# Nanobody mutations against a DUF3240 domain-containing protein

The target was a DUF3240 domain-containing protein from a Gammaproteobacteria bacterium.

Target sequence: MNDTEALVTLNVPPDLEEQIVDWLLAREDGTGFTSFPVYGHSTSHAGLSPTEQVTGRQRRQQFQIQIRADNVNAFIDNVRQSFGAAGIHYWVLPLTLGGHLAAPT

Starting nanobody, numbered sequentially like the target: QVQLQESGGGLVQAGGSLRLSCAASGTIEKILNEGWYRQAPGKEREFVATIFSSGVTHYADSVKGRFTISRDNAKNTVYLQMNSLKPEDTAVYYCAVTELSKNNPIYWGQGTQVTVSS

In silico complex, binder last:
Amino acid sequence: MNDTEALVTLNVPPDLEEQIVDWLLAREDGTGFTSFPVYGHSTSHAGLSPTEQVTGRQRRQQFQIQIRADNVNAFIDNVRQSFGAAGIHYWVLPLTLGGHLAAPT
Amino acid sequence: QVQLQESGGGLVQAGGSLRLSCAASGTIEKILNEGWYRQAPGKEREFVATIFSSGVTHYADSVKGRFTISRDNAKNTVYLQMNSLKPEDTAVYYCAVTELSKNNPIYWGQGTQVTVSS
Repeated sequence: MNDTEALVTLNVPPDLEEQIVDWLLAREDGTGFTSFPVYGHSTSHAGLSPTEQVTGRQRRQQFQIQIRADNVNAFIDNVRQSFGAAGIHYWVLPLTLGGHLAAPT
Repeated sequence: QVQLQESGGGLVQAGGSLRLSCAASGTIEKILNEGWYRQAPGKEREFVATIFSSGVTHYADSVKGRFTISRDNAKNTVYLQMNSLKPEDTAVYYCAVTELSKNNPIYWGQGTQVTVSS
């Protein structure tokens, strides 16, 4: 039984999507990730476009990054230092199991 | 090796303005962003402003509308124009550059003191 990995989710402003991708790829540590667009819902109008103020939702980009659990704090610190407080929200889920499927031997 | 040198700090009265400069020497092949952070005595270093290589800018809420970050590529220099300064802006201001490379290293300047008197 191995629970040494975690799924880090970054929820970012869409204008930073390319910068996050470049930053993740430059790490060169084999870190896999996926991303997809989402809508964020907020009671605050700070930083909302006129359209977002009418709809009450923000377009966001969400990234999911699988890393070792003991690297999570360092990873989050690196994100904070590199991107500042640029409106990035995060949360972390432990992974029970993960892997790449291979053909049966 | 990259070296960052801040300048433009000093003593200013509340409501005044200062422009900080950060000159980089050495070569960084790929830059994610260049930014400004500040640290007041007894507090943690906090984000102030950043400009990404794409030109996108982000500001801390506490400085939005008062501070403007800009870059002069010919001089390899980043500026922070600080207007309508308040006593709570008093801090050591640091510039920082994030390189897009293995482990995405961050290079820090030595800091410049900004003091805003009431």

All structures and effects described here were predicted, and none rests on a binding measurement.

## CDR3 and CDR2

The first mutant, S101L/K102E, altered nanobody CDR3, where S101 grazed target A26 and K102 lay loosely against target A26, R27 and E28. It was predicted to bind far worse than the starting design, which remained the reference. No reliable pose emerged, though a new negative charge near target E28 may have been unfavorable.

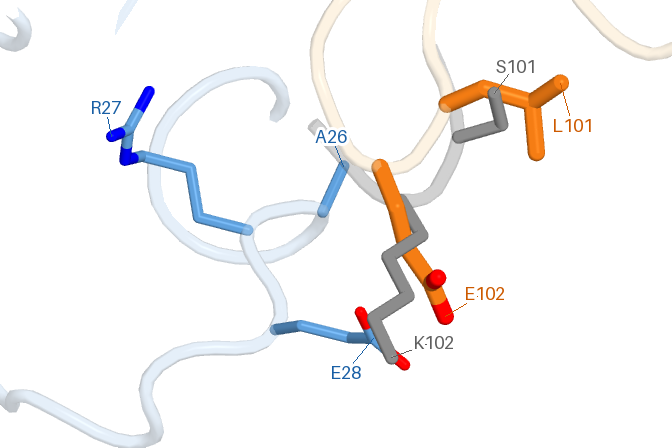
S101L/K102E beside target A26, R27 and E28, with old side chains gray, new ones orange and target residues blue. In every panel, a dashed line is a polar contact in that particular model; a bond that most other predictions lack is treated as absent in the text.

F52L/V56T changed CDR2, where F52 rested on target L16, Q19 and F83, and V56 on target D15. Predicted affinity decreased sharply, and the mutant could not be placed with confidence. Leucine may have covered this largely hydrophobic patch less well than a flat ring.

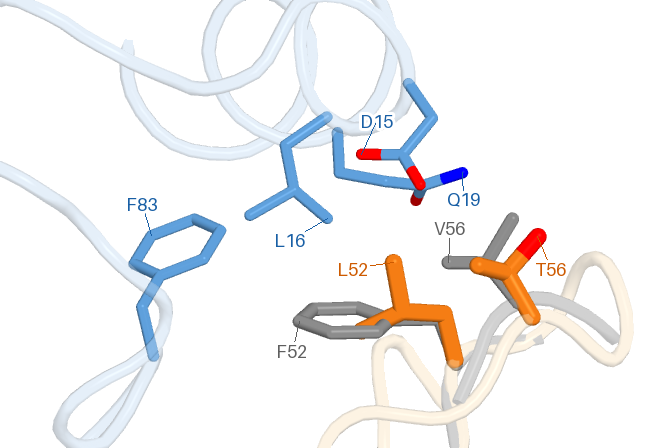
F52L/V56T laid onto the reference pose, near target D15, L16, Q19 and F83.

S54L/S101A replaced one serine that hydrogen-bonded to target Q19 and another that skimmed target A26. The pair was expected to hurt, and the binding mode was uncertain. Leucine cannot make that hydrogen bond and may have been too bulky at position 54.

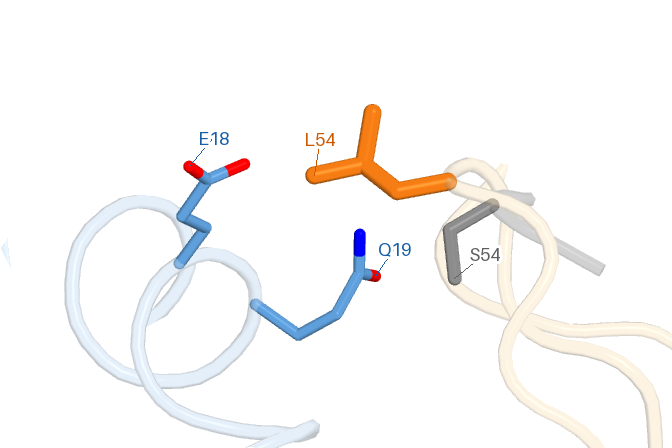
S54L beside target E18 and Q19.

## The target surface from L16 to D22

K30R/S53Y changed a CDR1 and a CDR2 residue, neither in steady contact with the target. It was predicted to stabilize the complex and became the reference. R30 formed a salt bridge with target D22. Y53 lay against target E18 and Q19, hydrogen-bonding to their backbone and to D22. Both side chains probably helped by reaching polar partners on this helix, but their contributions could not be separated.

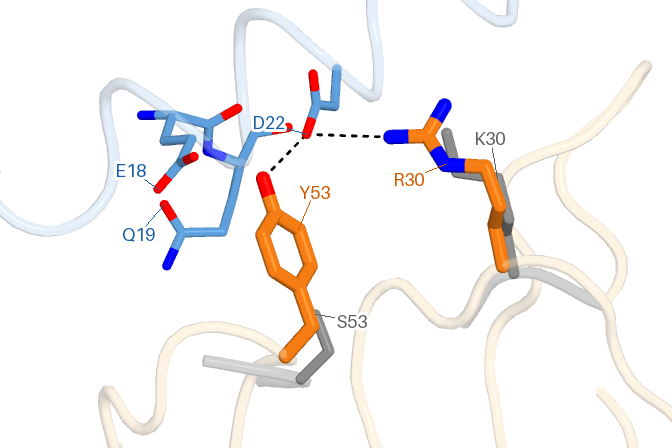
K30R/S53Y with target E18, Q19 and D22.

In the new reference, F52 still covered target L16, Q19 and F83, while V56 touched target D15 and L16. With F52M/V56S, the nanobody was less likely to bind, by the model. It adopted a different pose, with M52 against target W23 and F83 and S56 making no lasting contact. Losing both contacts with target L16 may have loosened CDR2.

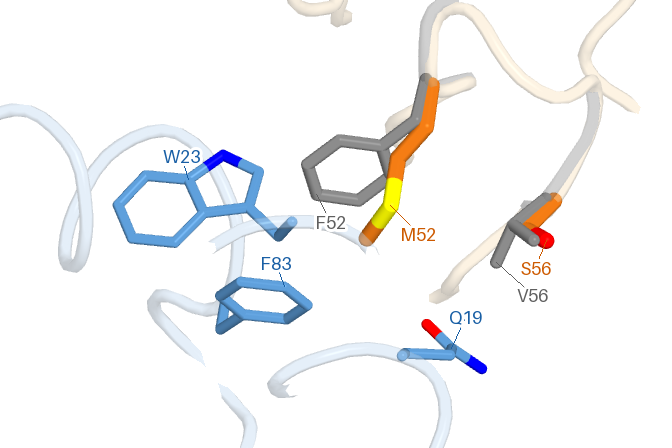
F52M/V56S near target Q19, W23 and F83, with the old binder laid onto the new pose.

H58Y/S101N replaced a CDR2 histidine resting on target A86 and the serine bordering target A26. Predicted affinity increased, and both mutations were carried forward. Y58 spread across target L16, A85 and A86, whereas N101 still only brushed A26. The larger ring on a nonpolar surface was the likelier cause, apparently outweighing losses elsewhere, including hydrogen bonds from N33 and Y53 to the target backbone.

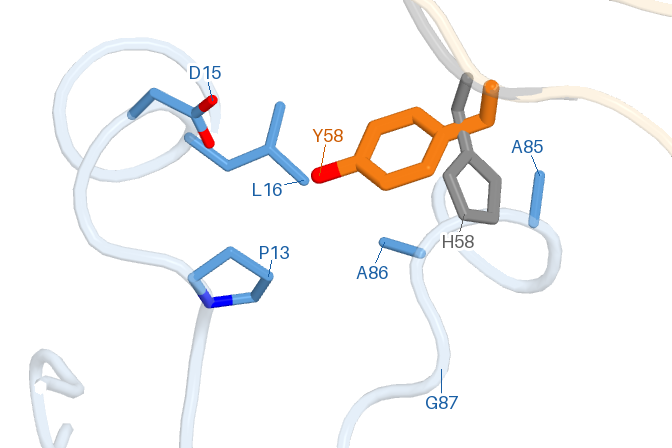
H58Y among target P13, D15, L16, A85, A86 and G87.

R30K/Y53I revisited the arginine paired with target D22 and the tyrosine contacting target E18, Q19 and D22. It was predicted to destabilize the complex greatly. K30 kept the positive charge but not the salt bridge, and I53 scarcely reached target Q19. Lysine lacks arginine's broad hydrogen-bonding head and isoleucine has no hydroxyl, which plausibly left D22 without these partners.

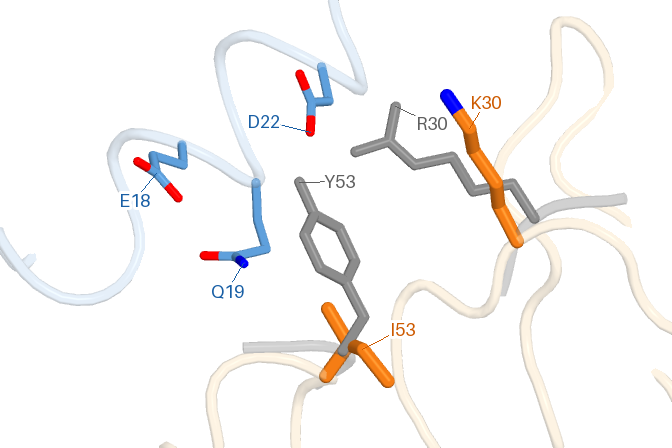
R30K/Y53I near target E18, Q19 and D22.

R30Y/Y53T substituted the same two partners of target D22. This mutant was predicted to bind much worse, so R30 and Y53 stayed. Y30 found no steady contact, and T53 only hydrogen-bonded to target Q19. A hydroxyl on a short side chain seemed a poor substitute for tyrosine's reach and packing surface.

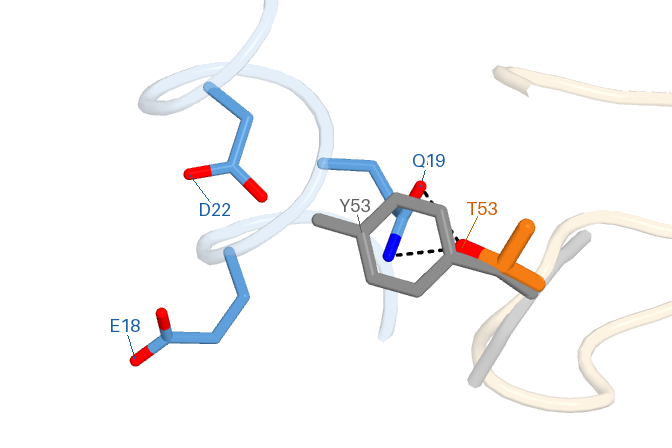
Y53T near target E18, Q19 and D22.

## Around target F83 and W23

F52Y/N104W changed the ring on target L16, Q19 and F83, and a CDR3 asparagine that now only grazed target W23 and S82. The combination was expected to help and became the reference. Y52 kept the packing and added a hydrogen bond to the backbone of target S82. W104 nestled against target W23, R27 and N78 and hydrogen-bonded to the W23 backbone, while nanobody N103 gained a bond to target E28. Tryptophan probably suited this site by combining a broad surface with a hydrogen-bond donor.

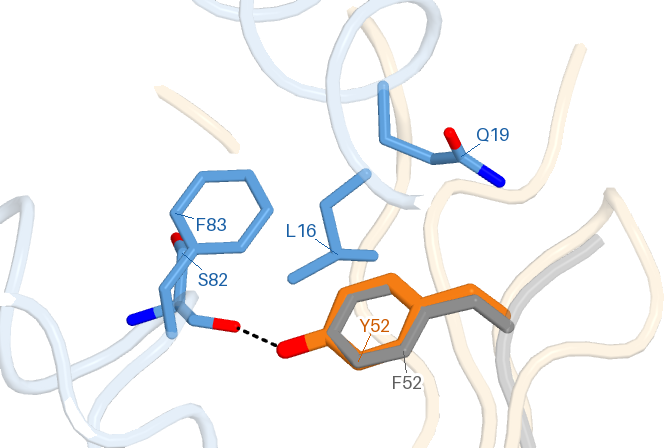
F52Y with target L16, Q19, S82 and F83.

Y52F/S54G removed the hydroxyls bonded to the target's S82 backbone and to its Q19. Predicted affinity was essentially unchanged, and the reference was kept. F52 packed as before, G54 made only slight contact with target Q19, and the Y53 backbone picked up a bond to Q19. Neither hydroxyl appeared essential, which suggested, without proving, that W104 had supplied much of the previous gain.

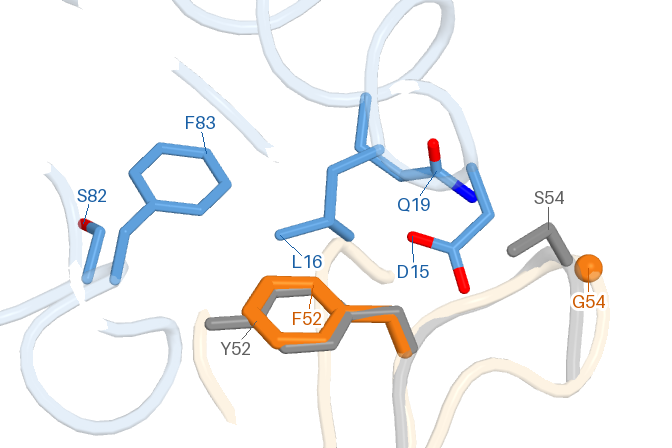
Y52F/S54G near target D15, L16, Q19, S82 and F83.

W104G/I106T replaced the tryptophan on target W23, R27 and N78 and an isoleucine on target Q81. The mutant was predicted to bind worse. G104 offered only a backbone hydrogen bond to target S82, T106 lost steady contact, and the salt bridge from R30 to target D22 disappeared. New contacts from nanobody K102 and N103 apparently could not replace the lost packing.

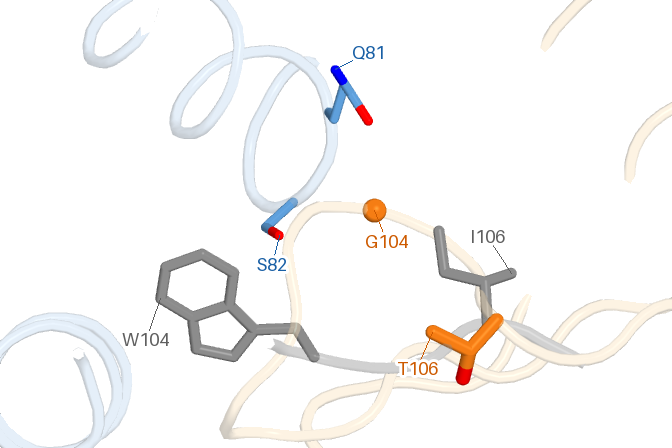
W104G/I106T near target Q81 and S82, with the old binder laid onto the new pose.

Y52I/Y58H exchanged both tyrosines on target L16, the first also touching target Q19, S82 and F83, the second A85 and A86. By the model, this mutant was far less likely to bind, and it had no dependable pose. Histidine had been tolerated at 58 in the starting design, so losing the ring at 52 was the stronger suspect.

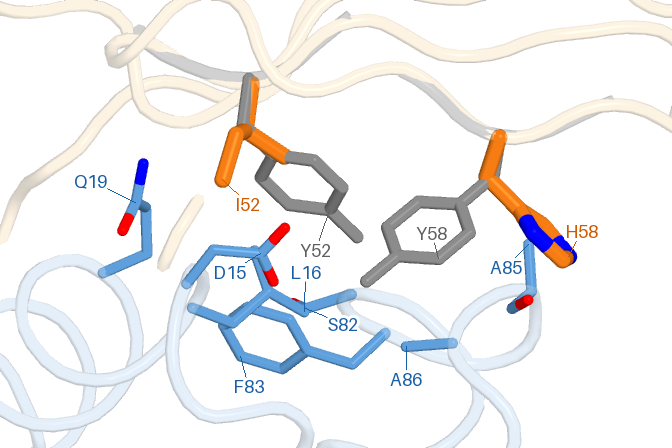
Y52I/Y58H laid onto the reference pose, near target L16, Q19, F83, A85 and A86.

Y52V/W104I put branched aliphatic residues in place of the aromatics on target F83 and W23. Predicted affinity decreased steeply. V52 touched only target Q19, while I104 kept target W23 and R27 but lost N78 and the backbone hydrogen bond. Nanobody Y58 also left target L16. Hydrophobicity alone seemed insufficient without the size and shape of the rings.

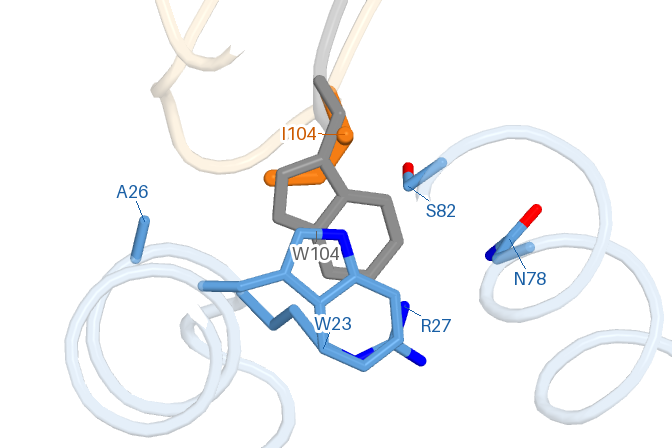
W104I near target W23, A26, R27, N78 and S82.

## CDR1 against target Q19 and F83

L32H/W104I paired a mutation of the CDR1 leucine lying on target Q19 and F83 with replacement of the tryptophan on target W23. It was expected to hurt badly, and no convincing pose was found. Polar histidine may have fitted poorly against F83, but W104I had already appeared in a much weaker predicted binder and could account for the result.

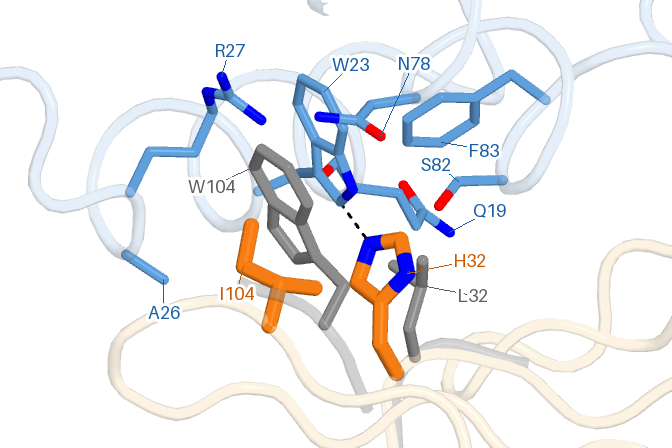
L32H/W104I near target Q19, W23, R27, N78 and F83.

L32E/Y53N changed that leucine and the tyrosine spanning target E18, Q19 and D22. The mutations were predicted to destabilize the complex severely. The pose shifted: E32 formed a salt bridge with target R80 and hydrogen-bonded to and leaned on target Y90, while N53 just reached R80. Nanobody R30 and V56 lost their usual partners. A charge beside target F83 and a shortened side chain at 53 probably undermined the original fit.

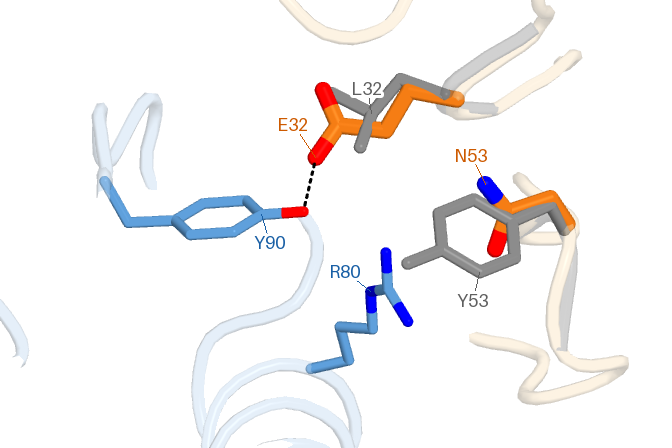
L32E/Y53N near target R80 and Y90, with the old binder laid onto the new pose.

L32V/W104F made smaller hydrophobic residues of the leucine on target Q19 and F83 and the tryptophan on target W23, R27 and N78. This mutant was predicted to bind far worse. V32 retained target F83 but met Q19 through a backbone hydrogen bond instead of packing. F104 lay on target W23, A26 and R27, without the N78 contact or tryptophan's hydrogen bond. Even these conservative mutations seemed to sacrifice necessary reach, though neither was tested alone.

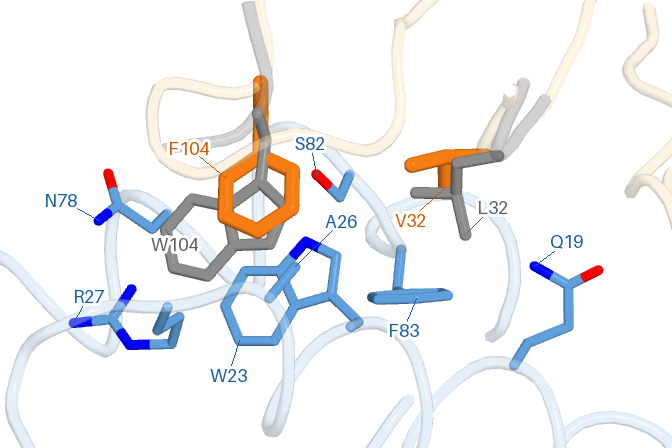
L32V/W104F near target Q19, W23, A26, R27, N78 and F83.

## What the target wants from a binder

The best design overall carried K30R/F52Y/S53Y/H58Y/S101N/N104W. It was predicted to bind far better than the starting nanobody, with moderate confidence in the modelled interface.

Final sequence: QVQLQESGGGLVQAGGSLRLSCAASGTIERILNEGWYRQAPGKEREFVATIYYSGVTYYADSVKGRFTISRDNAKNTVYLQMNSLKPEDTAVYYCAVTELNKNWPIYWGQGTQVTVSS

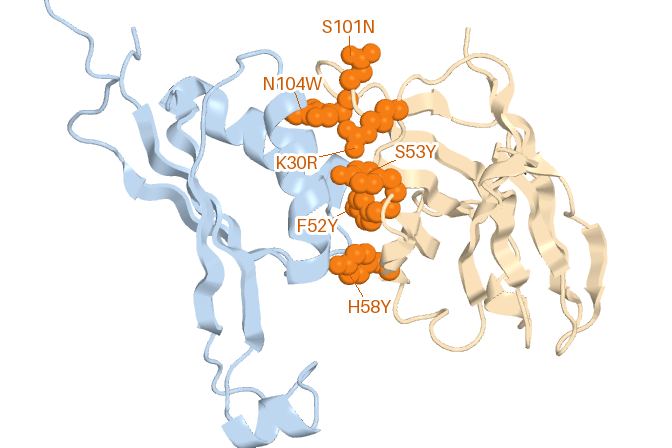
The final complex, with the target pale blue, the nanobody pale orange and side chains differing from the start as orange spheres.

The predictions favored aromatic coverage of the target's hydrophobic surface: phenylalanine or tyrosine at nanobody position 52 on target L16 and F83, tyrosine at 58 on target L16, A85 and A86, and tryptophan at 104 on target W23, R27 and N78. Nanobody L32, V56, L100 and I106 supplied the surrounding packing. At target D22, they favored long hydrogen-bonding partners, arginine at 30 and tyrosine at 53. Position 54 accepted serine or glycine, and 101 stayed peripheral.

The predictions argued against aliphatic residues at 52, smaller residues at 53 or 104, and polar or shorter residues at 32. More tentatively, they disfavored bulk at 54 and an acid at 102 near target E28. Because mutations came in pairs, each single-position preference remained an inference.